Side-chain edits at the interface of a nanobody and an MmcQ/YjbR family protein

Target, a bacterial MmcQ/YjbR family DNA-binding protein: MPDQDAHLERLRAICLALPGATEGGGVGNPSFRVRDKIFAMRHDRHAEQWSVWCKAPAGAQRTLVDADPVRYFVPPYVGVHGWIGISLEVDPDWDFAAELIEQSYRMTAPRTLIARMEDGNDR

Starting binder, a 120-residue nanobody (VHH): EVQLVESGGGLVQPGGSLRLSCAASGFTFSRYYMHWVRQAPGKGLEWIGRINRGGGTRYAPSLKSLVTISRDNSKNTLYLQMNSLRAEDTATYYCVRSEFPILLEGEDHWGQGTTVTVSS

This is the structural model for those sequences.
């Protein structure tokens, strides 16, 4: 699917710009990690849609799904731990998605890497 | 001892403009999303908008053309510019700190508010 390749490239650009982020995972389900802990994943048609899964703080999963169930859903397996699914079957709000992914990164990364982000915005 | 202190409220005539400020202390201001929320007398809370860590803004659709949120991270200050004020803009205006681009109950820190009265 051409749109899904473009979505994956946009996701890579967002995730790999974060300090210490790396890509892993299988051919069909790339994952993005910091110090070997996953903060975001792209899933193929699992749960009947292409999607990105990432961590969310307490209450955010319910709030997002209630506000926009077309774009947000409870992903399988990790949804019980408060993760949020972001649909890629419609054009994402990439600026907002990037903010959600950054928050997942901040919930996952060690303090020293988060401090690099805060010191410079860029540096 | 996070502190958010709003100022700049007062009495203003319809059609006028007003700039509210929120002085922040006790935390690294640049790390946080900042929001403006208002509450008209006898009404519920109304989200106005927010500004992300890098200055990107989002607004309630009904207010998008009437308000501008900005921040000065060097002064630890959040601003709300309001234009073309009407009686329905009479409210207490709150500055709110959050770690997330939407407000989540119990995780946000609120100022005490500043009152704006638009007299007809």
């Amino acid at each position: 699917m051409p749109d899904q390749d473009a979505h994956l490239e946009r996701l890579r650009a967002i995730c790999l710009a974060l300090p210490g982020a790396t890509e892993g995972g299988g051919v069909g389900n790339p994952s993005f990690r910091v110090r070997d802990k996953i903060f975001a994943m792209r899933h193929d048609r699992h749960a009947e849609q292409w999607s990105v899964w990432c961590k969310a703080p307490a209450g955010a999963q319910r709030t997002l799904v209630d506000a926009d169930p077309v774009r947000y859903f409870v992903p399988p397996y990790v949804g019980v731990h408060g993760w949020i699914g972001i649909s890629l079957e419609v054009d994402p709000d990439w600026d907002f998605a990037a903010e959600l992914i950054e928050q997942s990164y901040r919930m996952t990364a060690p303090r020293t890497l988060i401090a690099r982000m805060e010191d410079g915005n860029d540096r | 001892e996070v502190q958010l202190v709003e100022s700049g409220g007062g009495l203003v005539q319809p059609g006028g403009s007003l700039r509210l400020s929120c002085a922040a202390s006790g935390f690294t201001f640049s790390r946080y999303y900042m929001h403006w929320v208002r509450q008209a007398p006898g009404k519920g809370l109304e989200w106005i908008g927010r500004i992300n860590r890098g200055g990107g803004t989002r607004y309630a659709p009904s207010l998008k053309s009437l308000v501008t949120i900005s921040r000065d991270n060097s002064k630890n200050t959040l601003y709300l510019q309001m234009n073309s004020l009407r009686a329905e803009d009479t409210a207490t205006y709150y500055c709110v700190r959050s770690e997330f681009p939407i407000l989540l109950e119990g995780e946000d820190h609120w100022g005490q508010g500043t009152t704006v009265t638009v007299s007809s």

The site is largely helical. Target residues Pro57, Ala60, Thr63, Leu64, Phe96 and Leu100 form a mostly nonpolar surface under the binder's CDR3 loop, while the acidic Asp93, Glu99, Glu102 and Glu118 meet CDR1 and CDR2. Numbering is sequential along each chain and follows no antibody scheme.

None of these binders has been made or tested, and all structures and outcomes are computed. Each round edits the template, the best design so far.

Round 1. Carrying Y33D, the binder is predicted to attach less firmly. Tyr33 in CDR1 rests against target Glu99, and the variant has no reliable pose. Aspartate removes the ring and puts a negative charge beside another, a likely source of repulsion.

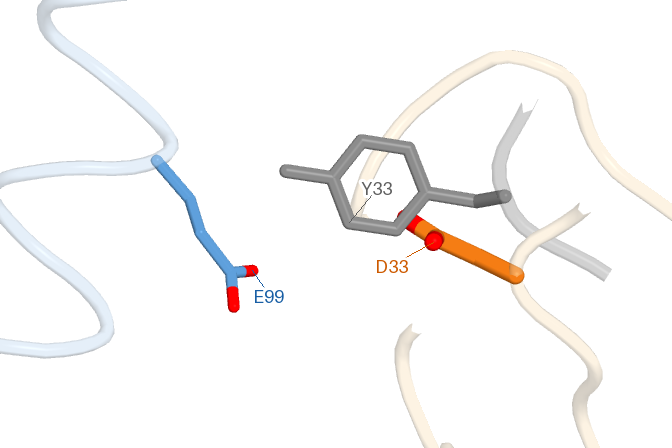
Y33D beside target Glu99, with the old side chain gray, the new one orange and the target's residues blue. The close-ups each come from a single predicted structure, whose polar contacts are dashed; only those that persist from model to model count as bonds in the text.

Round 2. The expected effect of E99G+F100L is a weaker interaction. In CDR3, the binder's own Glu99 only grazes target Gln103, whereas Phe100 lies against target Pro57, Ala60, Leu100 and Gln103. The variant cannot be placed with confidence. Leucine may fill that space less well and glycine may loosen the loop, but the effects are not separated.

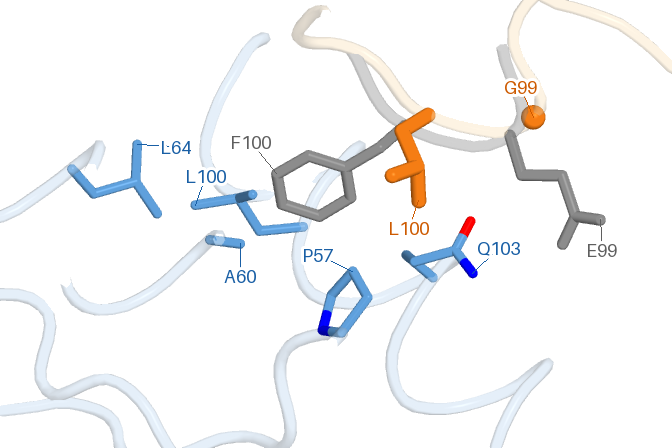
E99G+F100L with target Pro57, Ala60, Leu64, Leu100 and Gln103.

Round 3. Modeling suggests that with F100V the binder loses affinity. No dependable pose emerges. Valine remains nonpolar, so the loss suggests that the surface between target Pro57 and Leu100 also needs the reach and broad face of the phenyl ring.

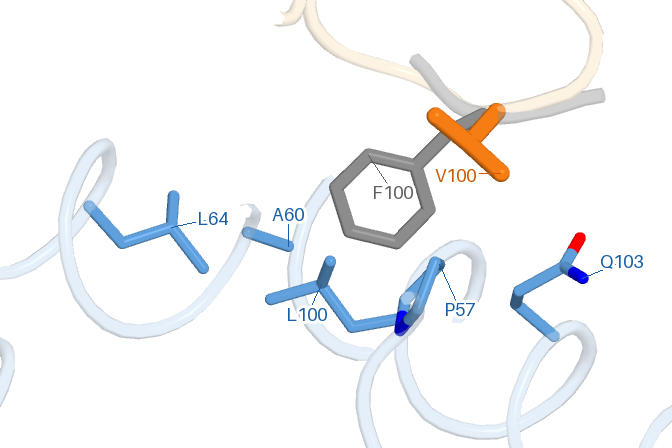
F100V with target Pro57, Ala60, Leu64, Leu100 and Gln103.

Round 4. Against the target, the R31F variant is predicted to perform worse than the template. Arg31 in CDR1 lies along target Glu118 and forms a salt bridge with it. The variant's contacts are uncertain, but a bulky nonpolar ring is probably a poor neighbor for this carboxylate.

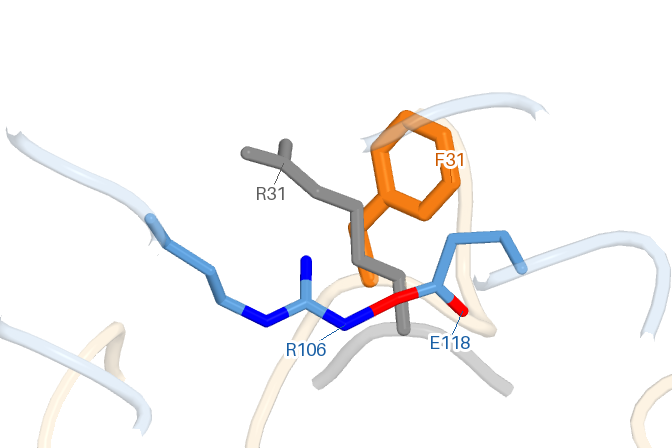
R31F with target Arg106 and Glu118.

Round 5. For E99D, predicted affinity goes up, and the edit enters the template. Binder Asp99, like the glutamate before it, only brushes target Gln103, while binder Leu104 gains packing against target Thr63. The shorter side chain may let CDR3 settle differently, though its own contacts do not explain the gain.

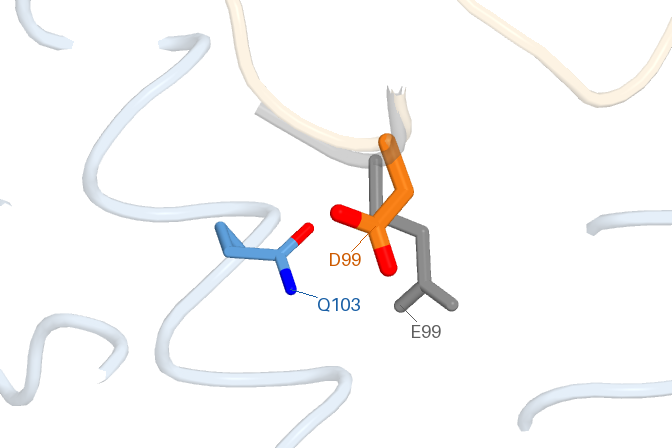
Binder edit E99D with target Gln103.

Round 6. Following R31N, the modeled complex shows about the same binding, and the template keeps Arg31. Here the arginine forms salt bridges with target Glu118 and Asp119, whereas asparagine retains only the packing against Glu118. Taken with round 4, this suggests that the charge is dispensable if a polar side chain maintains contact.

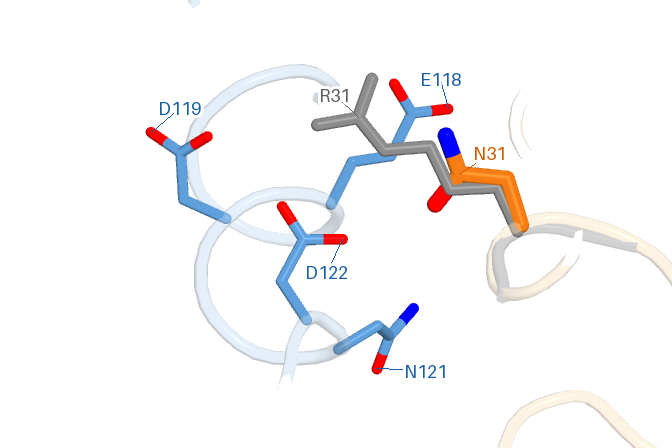
R31N with target Glu118, Asp119, Asn121 and Asp122.

Round 7. With Y33F+R53T, the binder is expected to attach far less firmly. Arg53 in CDR2 pairs with target Glu102, while also lying against the like-charged target Arg106. Threonine cannot form that salt bridge, and phenylalanine removes the Tyr33 hydroxyl near target Glu99. The variant's placement is unresolved, and either edit could be responsible.

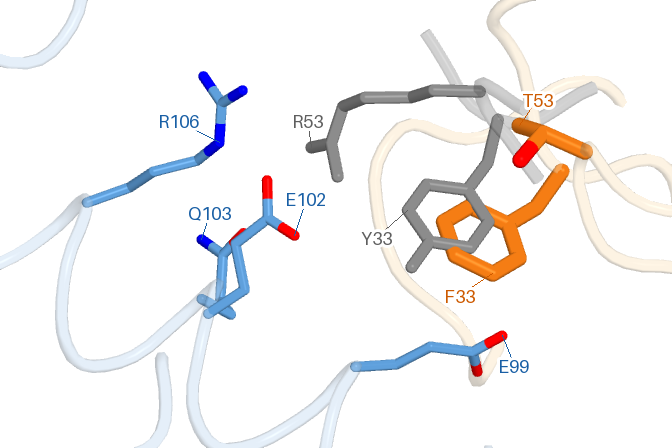
Y33F+R53T with target Glu99, Glu102, Gln103 and Arg106.

Round 8. The computed effect of E107Q is a much stronger interaction, and the variant becomes the template. Glu107 in CDR3 has no steady target contact, but Gln107 hydrogen-bonds to the backbone of target Ala58. An amide can donate a hydrogen bond where a carboxylate cannot, and shedding a negative charge may also help near an acidic site. The gain comes despite binder Leu104 losing its contact with target Thr63.

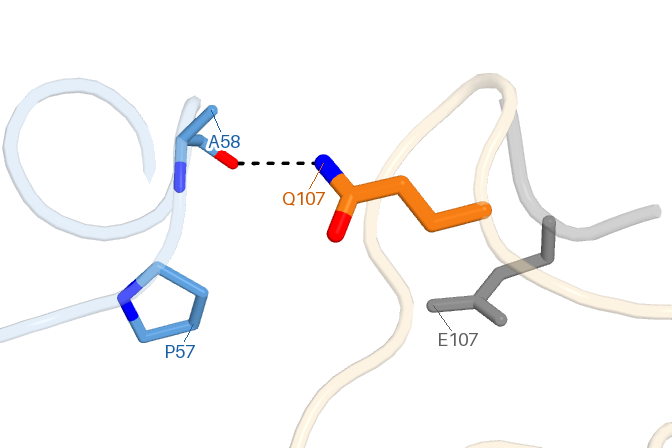
E107Q with target Pro57 and Ala58.

Round 9. Modeling suggests that R58H+Q107L costs the binder much of its affinity. In the template, binder Arg58 forms a salt bridge with target Asp93, and Gln107 bonds to the target backbone at Ala58. Histidine is shorter than arginine and mostly neutral, and leucine's side chain cannot hydrogen-bond. Both links are probably lost, although no reliable pose confirms this.

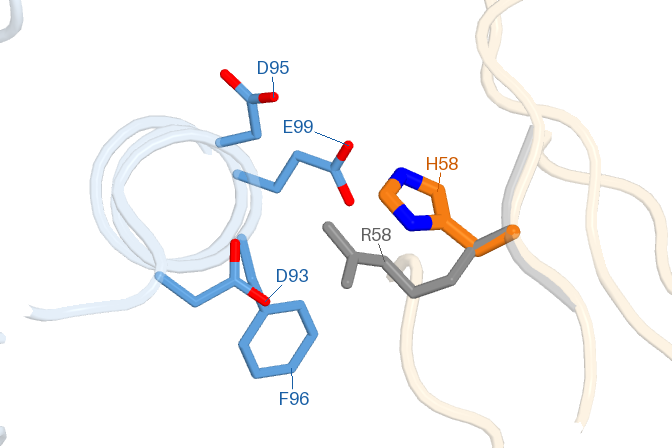
R58H, with the variant laid onto the earlier design's pose, near target Asp93, Asp95, Phe96 and Glu99.

Round 10. The F100H variant performs worse than the template in the prediction. Binder His100 still meets target Pro57 and Gln103 but gives up Ala60 and Leu100. Binder Ile102 picks up contact with Ala60 without making up the difference. A smaller, more polar ring appears less suited to this nonpolar surface.

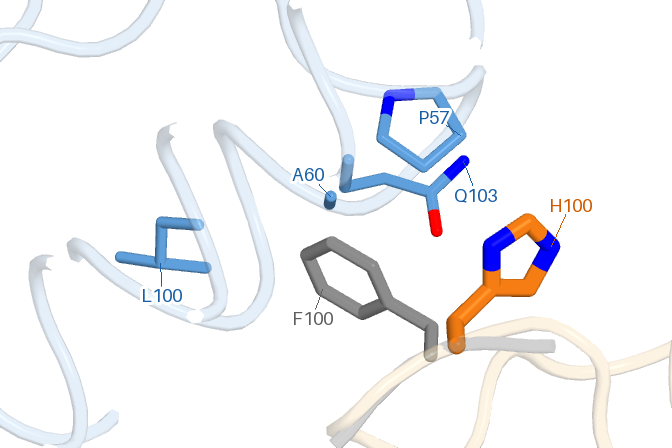
F100H with target Pro57, Ala60, Leu100 and Gln103.

Round 11. For N52R+R58N, predicted affinity falls sharply. In CDR2, Asn52 hydrogen-bonds to target Glu99 and Arg58 pairs with target Asp93; the variant's contacts cannot be assigned. The exchange preserves net charge, which suggests that the placement of these groups matters, though neither edit is tested alone.

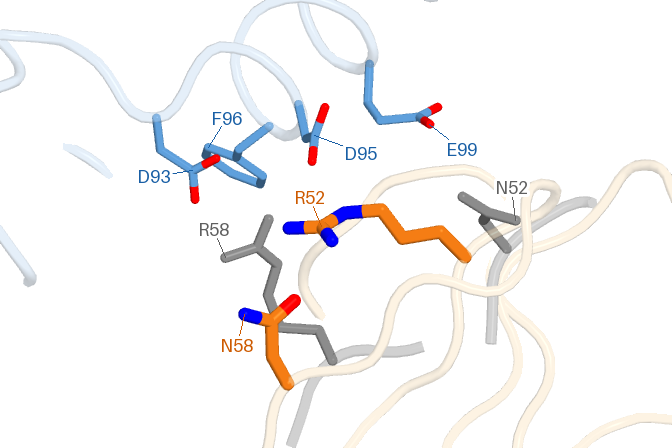
N52R+R58N with target Asp93, Asp95, Phe96 and Glu99.

Round 12. Following F100V+L104S, computed binding is severely impaired. Binder Phe100 and Leu104 both cover target Pro57 and Ala60, and the variant finds no convincing pose. Valine is already unfavorable in round 3, and a small polar serine plausibly removes more nonpolar contact, but the differing templates leave its share uncertain.

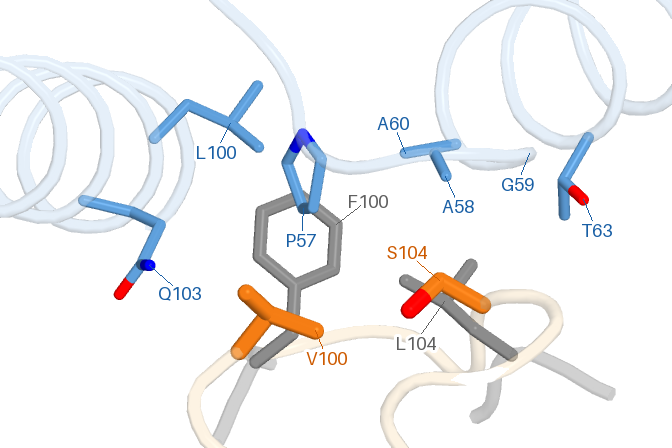
F100V+L104S with target residues including Pro57, Ala60, Thr63, Leu100 and Gln103.

Round 13. Carrying G54K+S98T, the binder is predicted to attach more firmly, and both edits join the template. Gly54 in CDR2 makes no steady contact, whereas Lys54 just reaches target Asn121 and Arg123. Binder residue 98 has no steady target contact before or after, and binder Tyr33 gains a hydrogen bond to target Glu99. Added positive charge or a subtle shift of the loops could contribute, but neither edit can be credited individually.

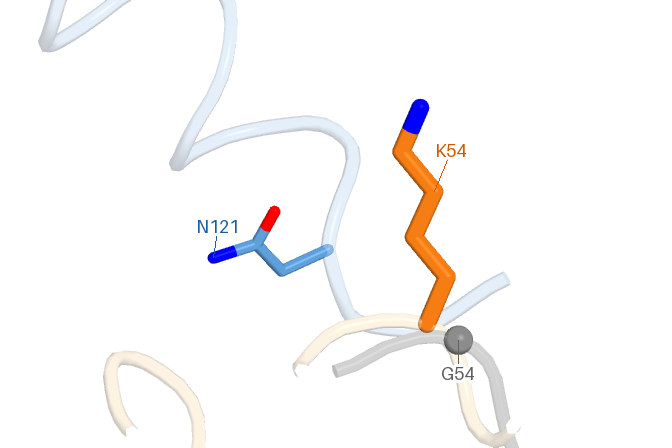
G54K with target Asn121.

Round 14. The expected effect of Y33H+L103H is a much weaker interaction. Binder Tyr33 now both rests on and hydrogen-bonds to target Glu99, while binder Leu103 only skims target Thr63. The shorter histidine may fail to reproduce the tyrosine's contacts, but without a trustworthy pose or separate tests, a cost at position 103 remains possible.

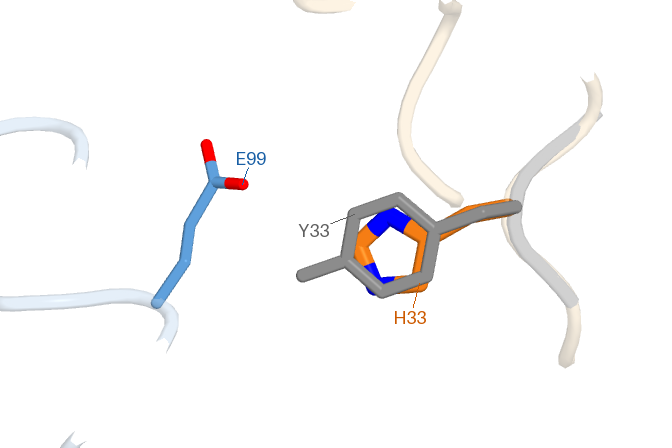
Y33H, with the variant laid onto the earlier design's pose, beside target Glu99.

Round 15. Modeling suggests that with L104R the binder loses affinity. Arg104 keeps the leucine's contacts with target Pro57 and Ala60, adds Gly59, and hydrogen-bonds to the Ala58 backbone. However, binder Gln107 loses its bond to that backbone, and binder Asn52 loses its bond to target Glu99. The new contacts apparently come at the expense of more useful ones.

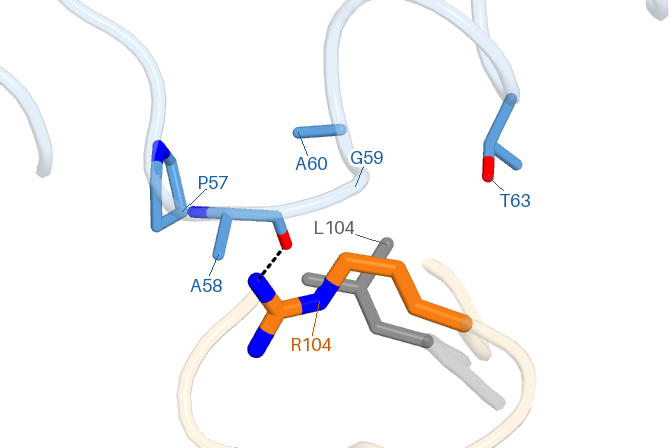
L104R with target Pro57, Ala58, Gly59, Ala60 and Thr63.

Round 16. Against the target, the Y33K variant is predicted to perform far worse than the template. Lysine could in principle pair with target Glu99, yet no credible pose results. Since aspartate also fares poorly at this binder position, tyrosine's ring packing and hydrogen bonding probably suit it better than either charge.

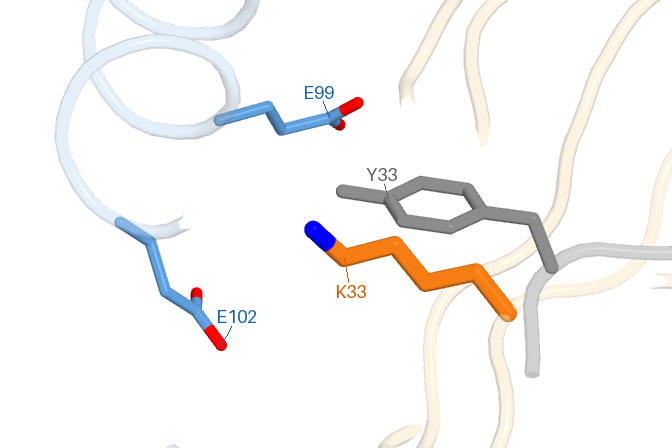
Y33K with target Glu99 and Glu102.

Round 17. For I102Q, computed affinity drops steeply. Ile102 in CDR3 sits against target Thr63, Leu64 and Phe96. The variant's pose is uncertain, but burying a polar amide on this mostly nonpolar patch would likely cost hydration with little in return.

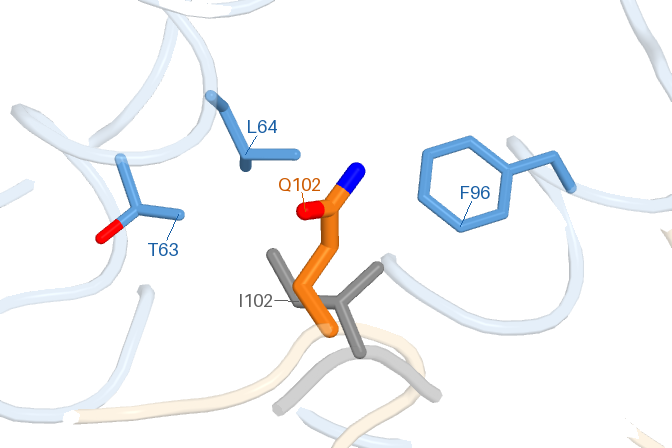
I102Q with target Thr63, Leu64 and Phe96.

The best design is the template from round 13, which carries G54K+S98T+E99D+E107Q. It is predicted to bind far better than the starting binder, and its interface is modeled with moderate confidence.

Final sequence: EVQLVESGGGLVQPGGSLRLSCAASGFTFSRYYMHWVRQAPGKGLEWIGRINRKGGTRYAPSLKSLVTISRDNSKNTLYLQMNSLRAEDTATYYCVRTDFPILLEGQDHWGQGTTVTVSS

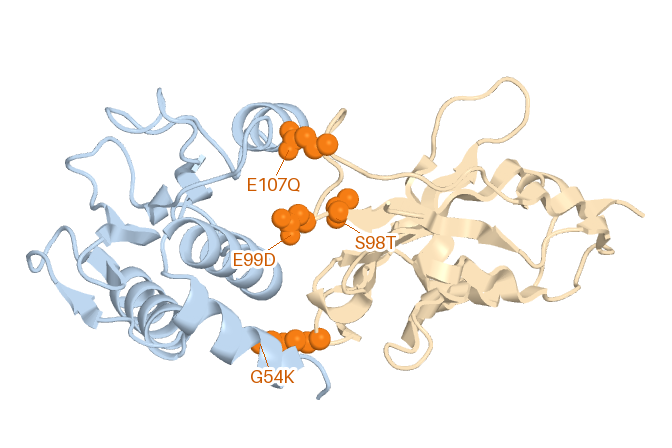
The final complex, with the target pale blue, the binder pale orange and the side chains that differ from the start as orange spheres.

The predictions favor a binder that covers the target's nonpolar surface with hydrophobic CDR3 side chains: Phe100 between target Pro57 and Leu100, Ile102 against Leu64 and Phe96, and Leu104 over Pro57 and Ala60. Binder Pro101 also contacts target Phe96 but is never varied. Beside this surface, they favor a neutral amide at binder position 107 that bonds to the target's Ala58 backbone. Binder Asp99 and the Lys54 and Thr98 pair are also preferred, despite little direct contact.

Toward the acidic residues, the favored design holds target Glu99 with binder Tyr33, Arg50 and Asn52, target Glu102 with Arg53, and target Asp93 with Arg58. Support is most direct for Tyr33, since Arg50 is untested and the others change only in combination. Binder position 31 accepts arginine or asparagine. The predictions disfavor phenylalanine there, a charge at position 33, smaller or more polar side chains at 100, a polar one at 102, and new contacts that displace existing hydrogen bonds.